Stepwise replacements in a minibinder against an EF-Tu/EF1A C-terminal domain protein

The target was a translation elongation factor EFTu/EF1A C-terminal domain-containing protein from Pseudomonadota: MKPDAIINVRFLTTAEGGRNTAVEGQFYACPLFIDNEGFDCRLLLDGRHLELGHACEVAVKFLYRELALPKLAIGKEVLLWEGRTVATGQVVKIGGN

The starting binder was a helical minibinder of 63 residues: SPILERVYRTIVRRLKEKGLEEELAAFIALYEALLEAGMSKEEIIDLLWEFVEEVKEEEEANQ

Structure prediction before any mutation:
């Protein structure tokens, strides 16, 4: 499996307005926002449990990679969205390079 | 869910563009069966997204 990017991401705590439960399992699908523009993606969790409040690196694949990749730059801020911001992070690596 | 609908439409569009009529009909029947079986939207998203990934891999192999 070749990811489109790797992000360093921290899911907000419940107190910060994030989710009530950690994400876990194989995948987590959500819009990812870059510069106020949303791109559907899924995180490749590989059976991990991502603790709320803790930063970790996770691979990402986009539904439309050709639209998302031009917007990525290493260090660029990203937000994950479930009708509100549920995570913040930044691009660590862009795939294919 | 909006993500589920967008994934579904992506698959339909790609199968139509490729002229894969038998595969399109089979896909639509599968999708309806998954909904009738009461699978969660998250489970259906995971299955359909794997199909998108398989199509992408097939397209890369044919380049």
């Amino acid at each position: 499996m070749k990811p489109d990017a790797i992000i360093n991401v921290r899911f907000l705590t419940t107190a910060e307005g994030g989710r009530n439960t950690a994400v876990e399992g194989q995948f987590y699908a959500c819009p990812l926002f870059i510069d106020n523009e949303g791109f559907d993606c899924r995180l490749l969790l590989d059976g991990r449990h991502l603790e709320l409040g803790h930063a970790c690196e996770v691979a990402v694949k986009f539904l439309y990679r050709e639209l998302a990749l031009p917007k990525l730059a290493i260090g660029k801020e990203v937000l994950l969205w479930e009708g509100r911001t549920v995570a913040t992070g930044q691009v660590v690596k862009i795939g294919g390079n | 869910s909006p993500i589920l609908e967008r994934v579904y439409r992506t698959i339909v569009r790609r199968l139509k563009e490729k002229g894969l009529e038998e595969e399109l009909a089979a896909f639509i029947a599968l999708y309806e069966a998954l909904l009738e079986a009461g699978m969660s939207k998250e489970e259906i998203i995971d299955l359909l997204w794997e199909f998108v990934e398989e199509v992408k891999e097939e397209e890369e192999a044919n380049q």

The site spanned several target strands and adjoining loops, where nonpolar Ala29, Pro31 and Leu63 lay among charged Asp40, Arg42 and Lys61. From the binder's first helix, Ile3 rested on target Ala29, Cys30 and Asp40, Arg6 paired with Asp40, and Thr10 and Arg13 hydrogen-bonded to Tyr64. From its third helix, Trp49 covered target Ala29, Asp40, Cys41, Arg42 and Leu63.

All structures and binding outcomes here were computed, not measured. Each step changed the parent sequence, meaning the best binder up to that point.

Step 1 combined Arg6His, Asp46Ile and Lys56Ile, and was predicted to diminish binding greatly. Binder Arg6 had formed a salt bridge with target Asp40, and Lys56 had hydrogen-bonded to the backbone of target Phe62 and Leu63, while Asp46 only grazed the surface. Histidine is mostly neutral and isoleucine's side chain cannot donate hydrogen bonds, so both polar links may have gone, although the variant could not be placed reliably.

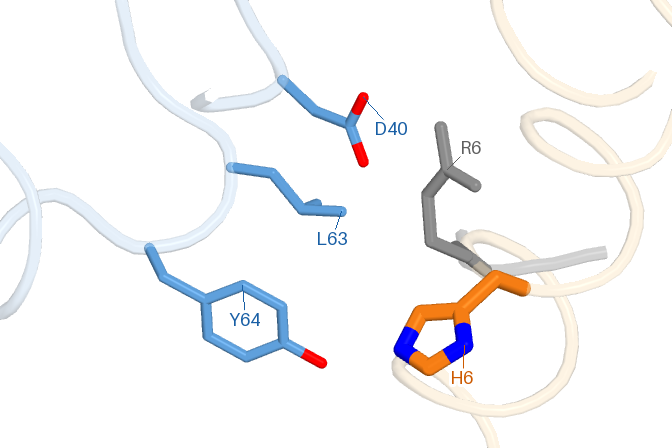
Arg6His overlaid on the parent's pose near target Asp40, Leu63 and Tyr64, with the old side chain gray, the new one orange and target residues blue. Each close-up shows one of several predicted models, with close polar atoms joined by dashes; the description keeps to bonds found in a majority of the models.

Step 2 introduced Ile3Phe, Trp49Tyr and Glu53Gln, which sharply diminished predicted binding. No dependable pose emerged. Plausibly, reshaping two packing residues spoiled the fit, while neutral glutamine gave up binder Glu53's salt bridge to target Lys61.

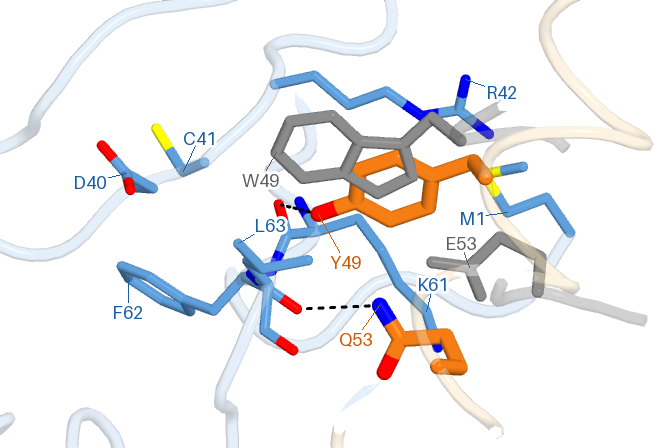
Trp49Tyr and Glu53Gln with target residues including Asp40, Arg42, Lys61 and Leu63.

In step 3, Ile28Leu and Lys41Ser were predicted to diminish binding severely. Neither binder position, in the second and third helices respectively, had held a steady contact with the target. The variant's placement was uncertain, and the contacts did not explain the loss.

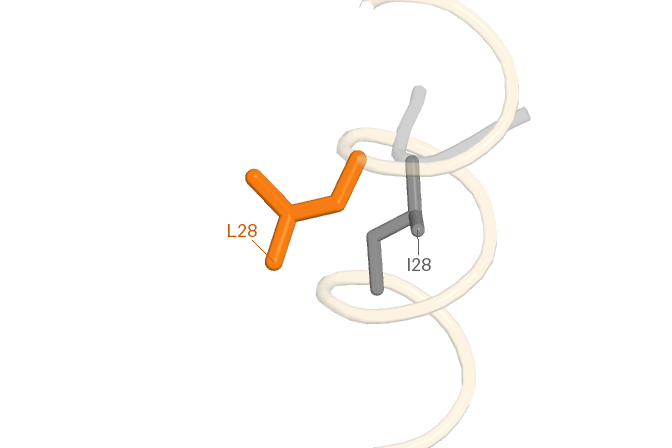
Ile28Leu overlaid on the parent's pose, with no target residue close enough to draw.

Step 4 paired Glu50Asp with Glu53Tyr, and modelled binding diminished steeply. The binder's two glutamates had formed salt bridges with target Arg42 and Lys61, respectively. Aspartate keeps the charge but shortens the reach, and tyrosine is uncharged, so both bridges may have suffered. There was no trustworthy pose to confirm this.

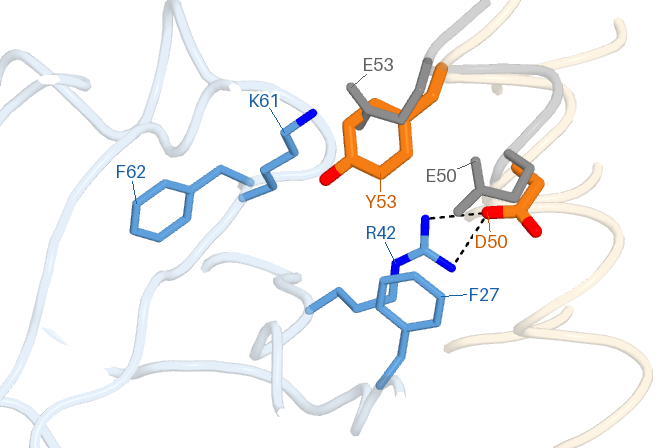
Glu50Asp and Glu53Tyr beside target Phe27, Arg42, Lys61 and Phe62.

Step 5 combined Lys41Ser and Glu58Lys, and was predicted to boost binding greatly. Neither of these third-helix positions touched the target steadily before or after, yet the binder shifted. Its Pro2 now met target Trp81, Ile3 reached target Glu82, and Arg6 lay against target Pro31. In exchange, binder Arg6 lost its bridge to Asp40, Val7 left Leu63, and Thr10 lost its hydrogen bond to Tyr64.

The effect was presumably indirect, and neither replacement could be credited alone, especially as Lys41Ser had also appeared in step 3. Both were carried forward in the new parent sequence.

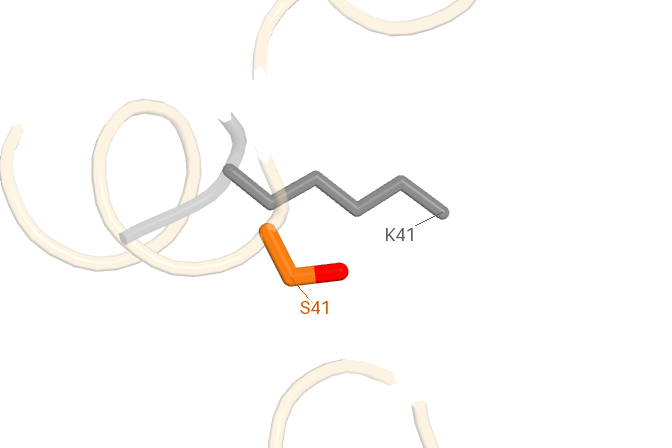
Lys41Ser, with no target residue near enough to be shown.

Step 6 made Arg14Trp and Trp49Val, which were predicted to diminish binding heavily. In the shifted parent, binder Arg14 lay against target Tyr64 and Leu67 and paired with Glu66, while binder Trp49 spanned target Cys41, Arg42, Lys61, Phe62 and Leu63. The variant had no reliable pose, but valine was probably too small for that surface, and tryptophan could not supply arginine's charge.

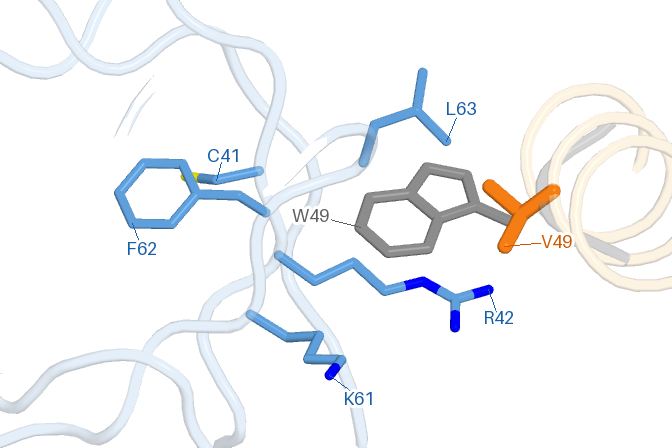
Trp49Val overlaid on the parent's pose among target Cys41, Arg42, Lys61, Phe62 and Leu63.

With Val7Asn and Ile11Trp in step 7, predicted binding was much diminished. Binder Val7 had touched target Asp40, and binder Ile11 had rested on target Leu63. A polar amide and a bulky ring, one helical turn apart, may have disrupted this compact nonpolar face, though their contacts could not be established.

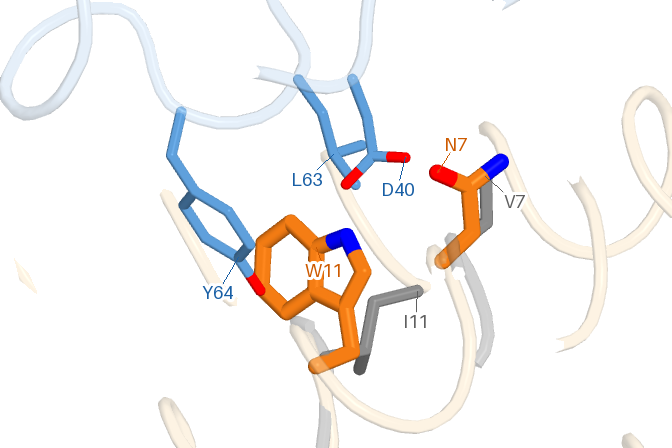
Val7Asn and Ile11Trp overlaid on the parent's pose near target Asp40, Leu63 and Tyr64.

Step 8 brought Ile3Val and Arg14Pro, and was expected to diminish binding sharply. Valine shortened the binder side chain that had touched target Cys30, Pro31 and Glu82. Proline removed the charge facing target Glu66 and, lacking a backbone amide hydrogen, may have distorted the first helix. The resulting complex was uncertain.

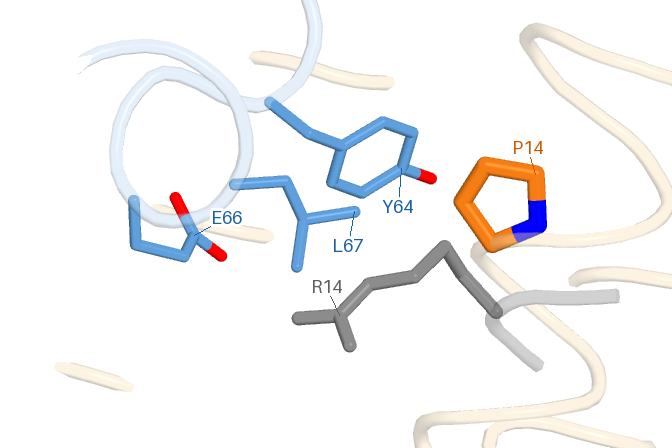
Arg14Pro beside target Tyr64, Glu66 and Leu67.

In step 9, Val7Tyr and Trp49Phe greatly diminished computed binding. No credible placement was found. Tyrosine may have crowded the space beside target Asp40, while phenylalanine offered less surface than tryptophan to the patch around target Arg42 and Leu63.

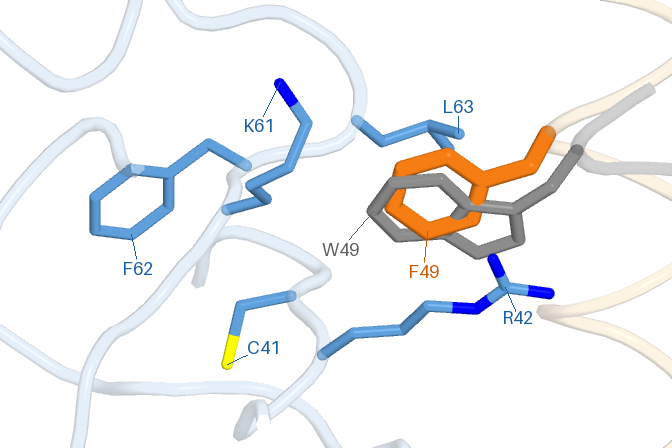
Trp49Phe with target Cys41, Arg42, Lys61, Phe62 and Leu63.

Step 10 joined Ile3Ser to Ala25Lys, and was predicted to diminish binding by a wide margin. Binder Ser3 merely brushed target Ala29, giving up isoleucine's contacts with Cys30, Pro31 and Glu82, and binder Pro2 left target Trp81. Binder Arg6 regained its bridge to target Asp40, and position 25 still had no steady contact. Looser packing at the start of the first helix was a likely contributor.

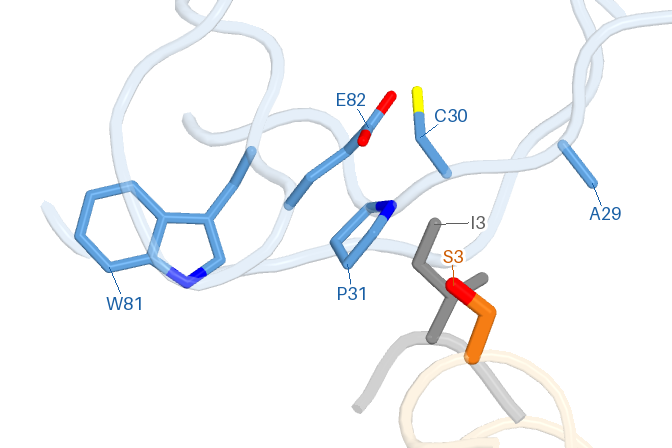
Ile3Ser near target Ala29, Cys30, Pro31, Trp81 and Glu82.

Step 11 paired Ile3Ser with Trp49Tyr, and predicted binding diminished. Binder positions 2 and 3 lost the same packing as before. Binder Tyr49 kept target Cys41, Arg42 and Leu63 and hydrogen-bonded to the Cys41 backbone, but no longer reached Lys61 or Phe62. That bond, or new contacts from binder Thr10 to target Leu63 and binder Ile45 to target Ala29, may explain why the loss was milder than in step 10.

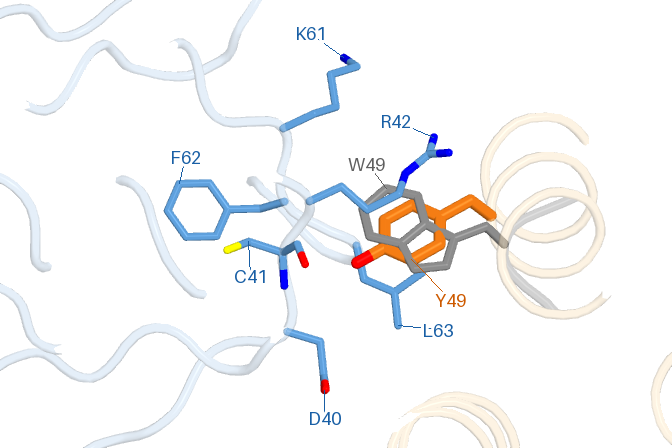
Trp49Tyr among target Asp40, Cys41, Arg42, Lys61, Phe62 and Leu63.

Step 12 introduced Arg14Leu, Leu35Ile and Glu36Lys, which were predicted to boost binding. Binder Leu14 stayed against target Tyr64 but gave up Leu67 and the salt bridge to Glu66. The two second-helix positions made no steady target contact. Elsewhere, binder Arg6 recovered its bridge to target Asp40, and binder Val7 and Thr10 settled on target Leu63. Binder Ile3, Val7 and Asp46 lost their links to target Cys30, Asp40 and Arg42, respectively.

Leucine suits an aromatic neighbour and may have helped the first helix settle around target Leu63 and Tyr64, but its effect was not isolated. All three replacements entered the parent sequence.

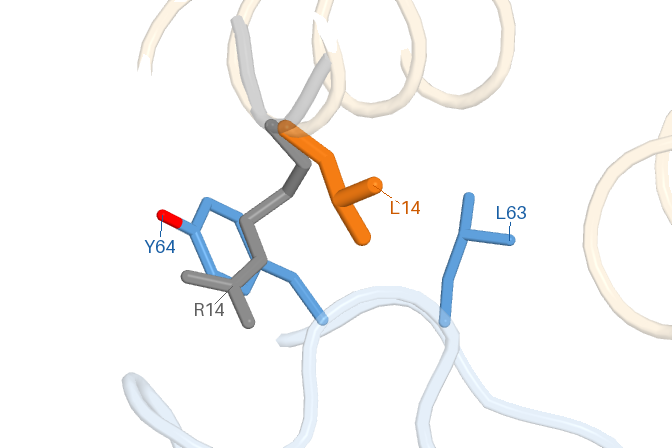
Arg14Leu near target Leu63 and Tyr64, with the old binder overlaid on the new pose.

In step 13, Ile3Thr and Trp49Phe were predicted to diminish binding strongly. Binder Thr3 only skimmed target Ala29 and Cys30, where isoleucine had rested on Pro31 and Glu82. Binder Phe49 lost target Phe62, and Pro2 again left target Trp81. Smaller side chains appeared to thin the packing of both contacting helices.

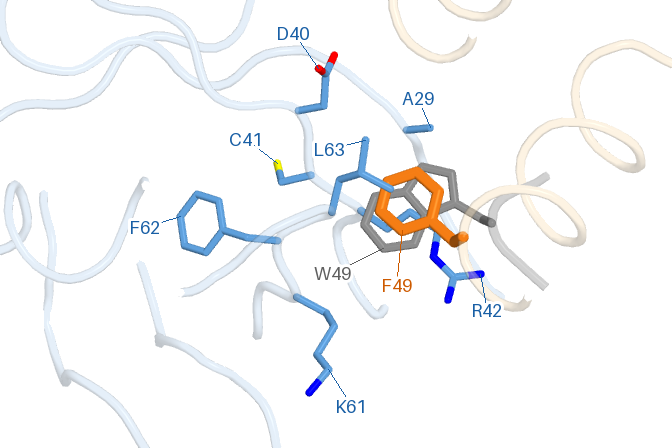
Trp49Phe with target residues including Cys41, Arg42, Phe62 and Leu63.

Step 14 made Lys18Arg and Trp49Glu, and modelled binding diminished drastically. Binder Lys18 had paired with target Glu66, which arginine could in principle also do. With no reliable pose to inspect, the likelier cause was the exchange of a broad ring for a small charged group beside target Phe62 and Leu63, even with positive Arg42 nearby.

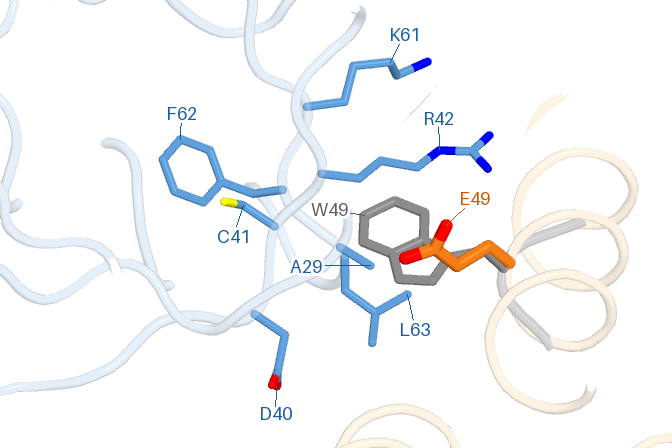
Trp49Glu overlaid on the parent's pose near target Asp40, Arg42, Phe62 and Leu63.

Step 15 combined Pro2Tyr and Trp49Leu, and was predicted to diminish binding greatly. Binder Pro2 had rested on target Trp81, a commonly favourable pairing of rings. Tyrosine may not have fitted there, and leucine, though nonpolar, lacks tryptophan's wide flat face. The variant's position on the target remained unresolved.

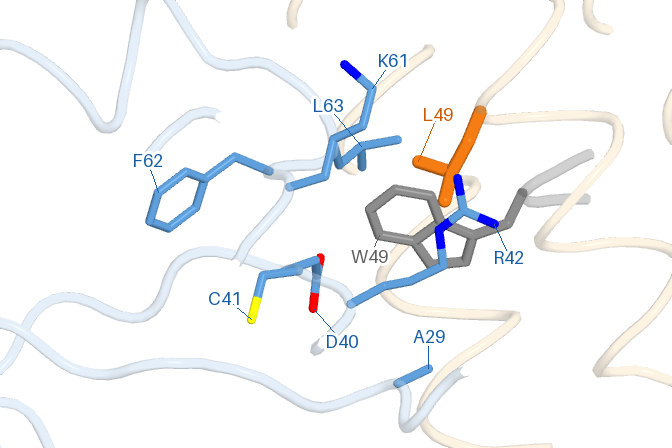
Trp49Leu with target residues including Cys41, Arg42, Phe62 and Leu63.

With Arg6Glu, Thr10Glu and Trp49Tyr in step 16, predicted binding diminished severely. Binder Arg6 had bridged to target Asp40 and hydrogen-bonded to the Gly38 backbone, and binder Thr10 had hydrogen-bonded to Asp40. Both glutamates now placed negative charge beside that aspartate, probably repelling it. Binder Tyr49 again bonded to the target Cys41 backbone but lost Phe62, and binder Pro2 and Ile3 slipped off the patch formed by target Trp81, Pro31 and Glu82.

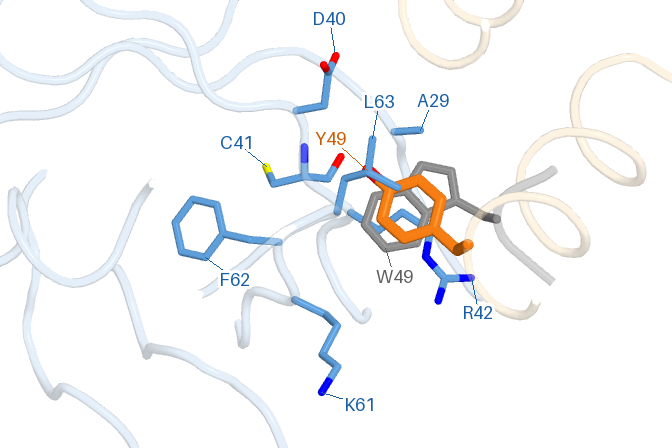
Trp49Tyr with target residues including Asp40, Cys41, Arg42 and Leu63.

Step 17 paired Leu14Arg with Lys56Gln, and was predicted to diminish binding. Binder Arg14 recovered target Leu67 and Glu66, but the gains of step 12 were undone: Arg6 lost its bridge to target Asp40, and Val7 and Thr10 left target Leu63. Binder Gln56 also lacked lysine's hydrogen bonds to the backbone of target Phe62 and Leu63. Either replacement could have been responsible.

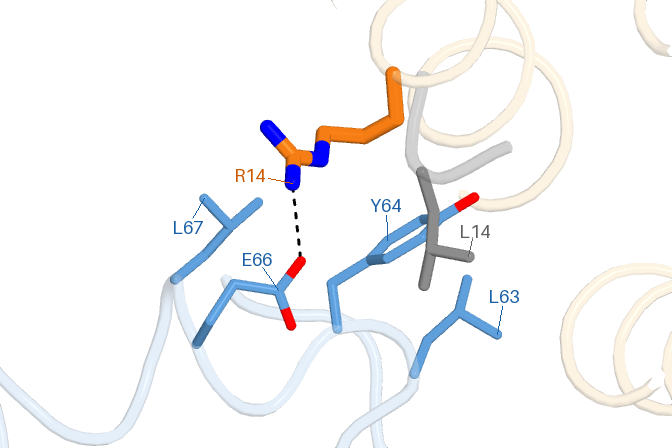
Leu14Arg beside target Leu63, Tyr64, Glu66 and Leu67.

The best design was the parent sequence from step 12, carrying Arg14Leu, Leu35Ile, Glu36Lys, Lys41Ser and Glu58Lys. It had a confidently modelled interface and was predicted to bind far better than the start: SPILERVYRTIVRLLKEKGLEEELAAFIALYEALIKAGMSSEEIIDLLWEFVEEVKEKEEANQ

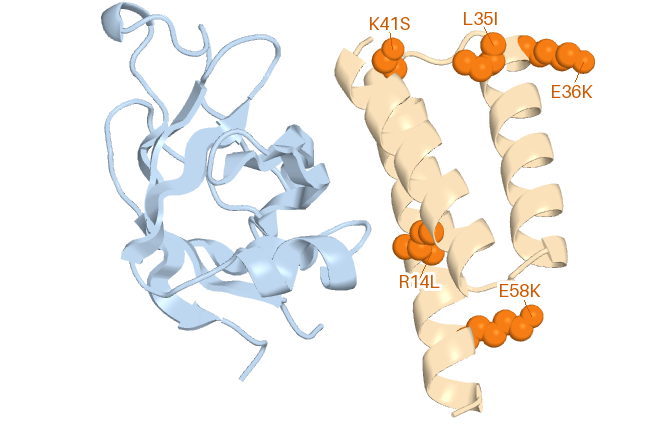
The final complex, with the target pale blue, the binder pale orange and side chains that differ from the start as orange spheres.

Overall, the predictions favored a broad aromatic side chain at binder position 49, with tryptophan covering target Cys41, Arg42, Phe62 and Leu63. They also favored compact nonpolar binder residues: Pro2 on target Trp81, Ile3 on target Pro31 and Glu82, Val7, Ile11 and Val52 around target Leu63, and Leu14 on target Tyr64. Around this packing, the preferred design offered Arg6 and Thr10 to target Asp40, Lys18 to target Glu66, Glu53 to target Lys61, and Lys56 to the target backbone at Phe62 and Leu63.

The predictions disfavored every variant that replaced binder Trp49, Ile3, Arg6, Glu53 or Lys56, as well as those with acids at positions 6 and 10, bulky rings at 7 or 11, or proline at 14. Since replacements always came in groups, these preferences remained inferences. Both predicted gains kept those five residues intact and included changes outside the interface, whose role the contacts did not explain.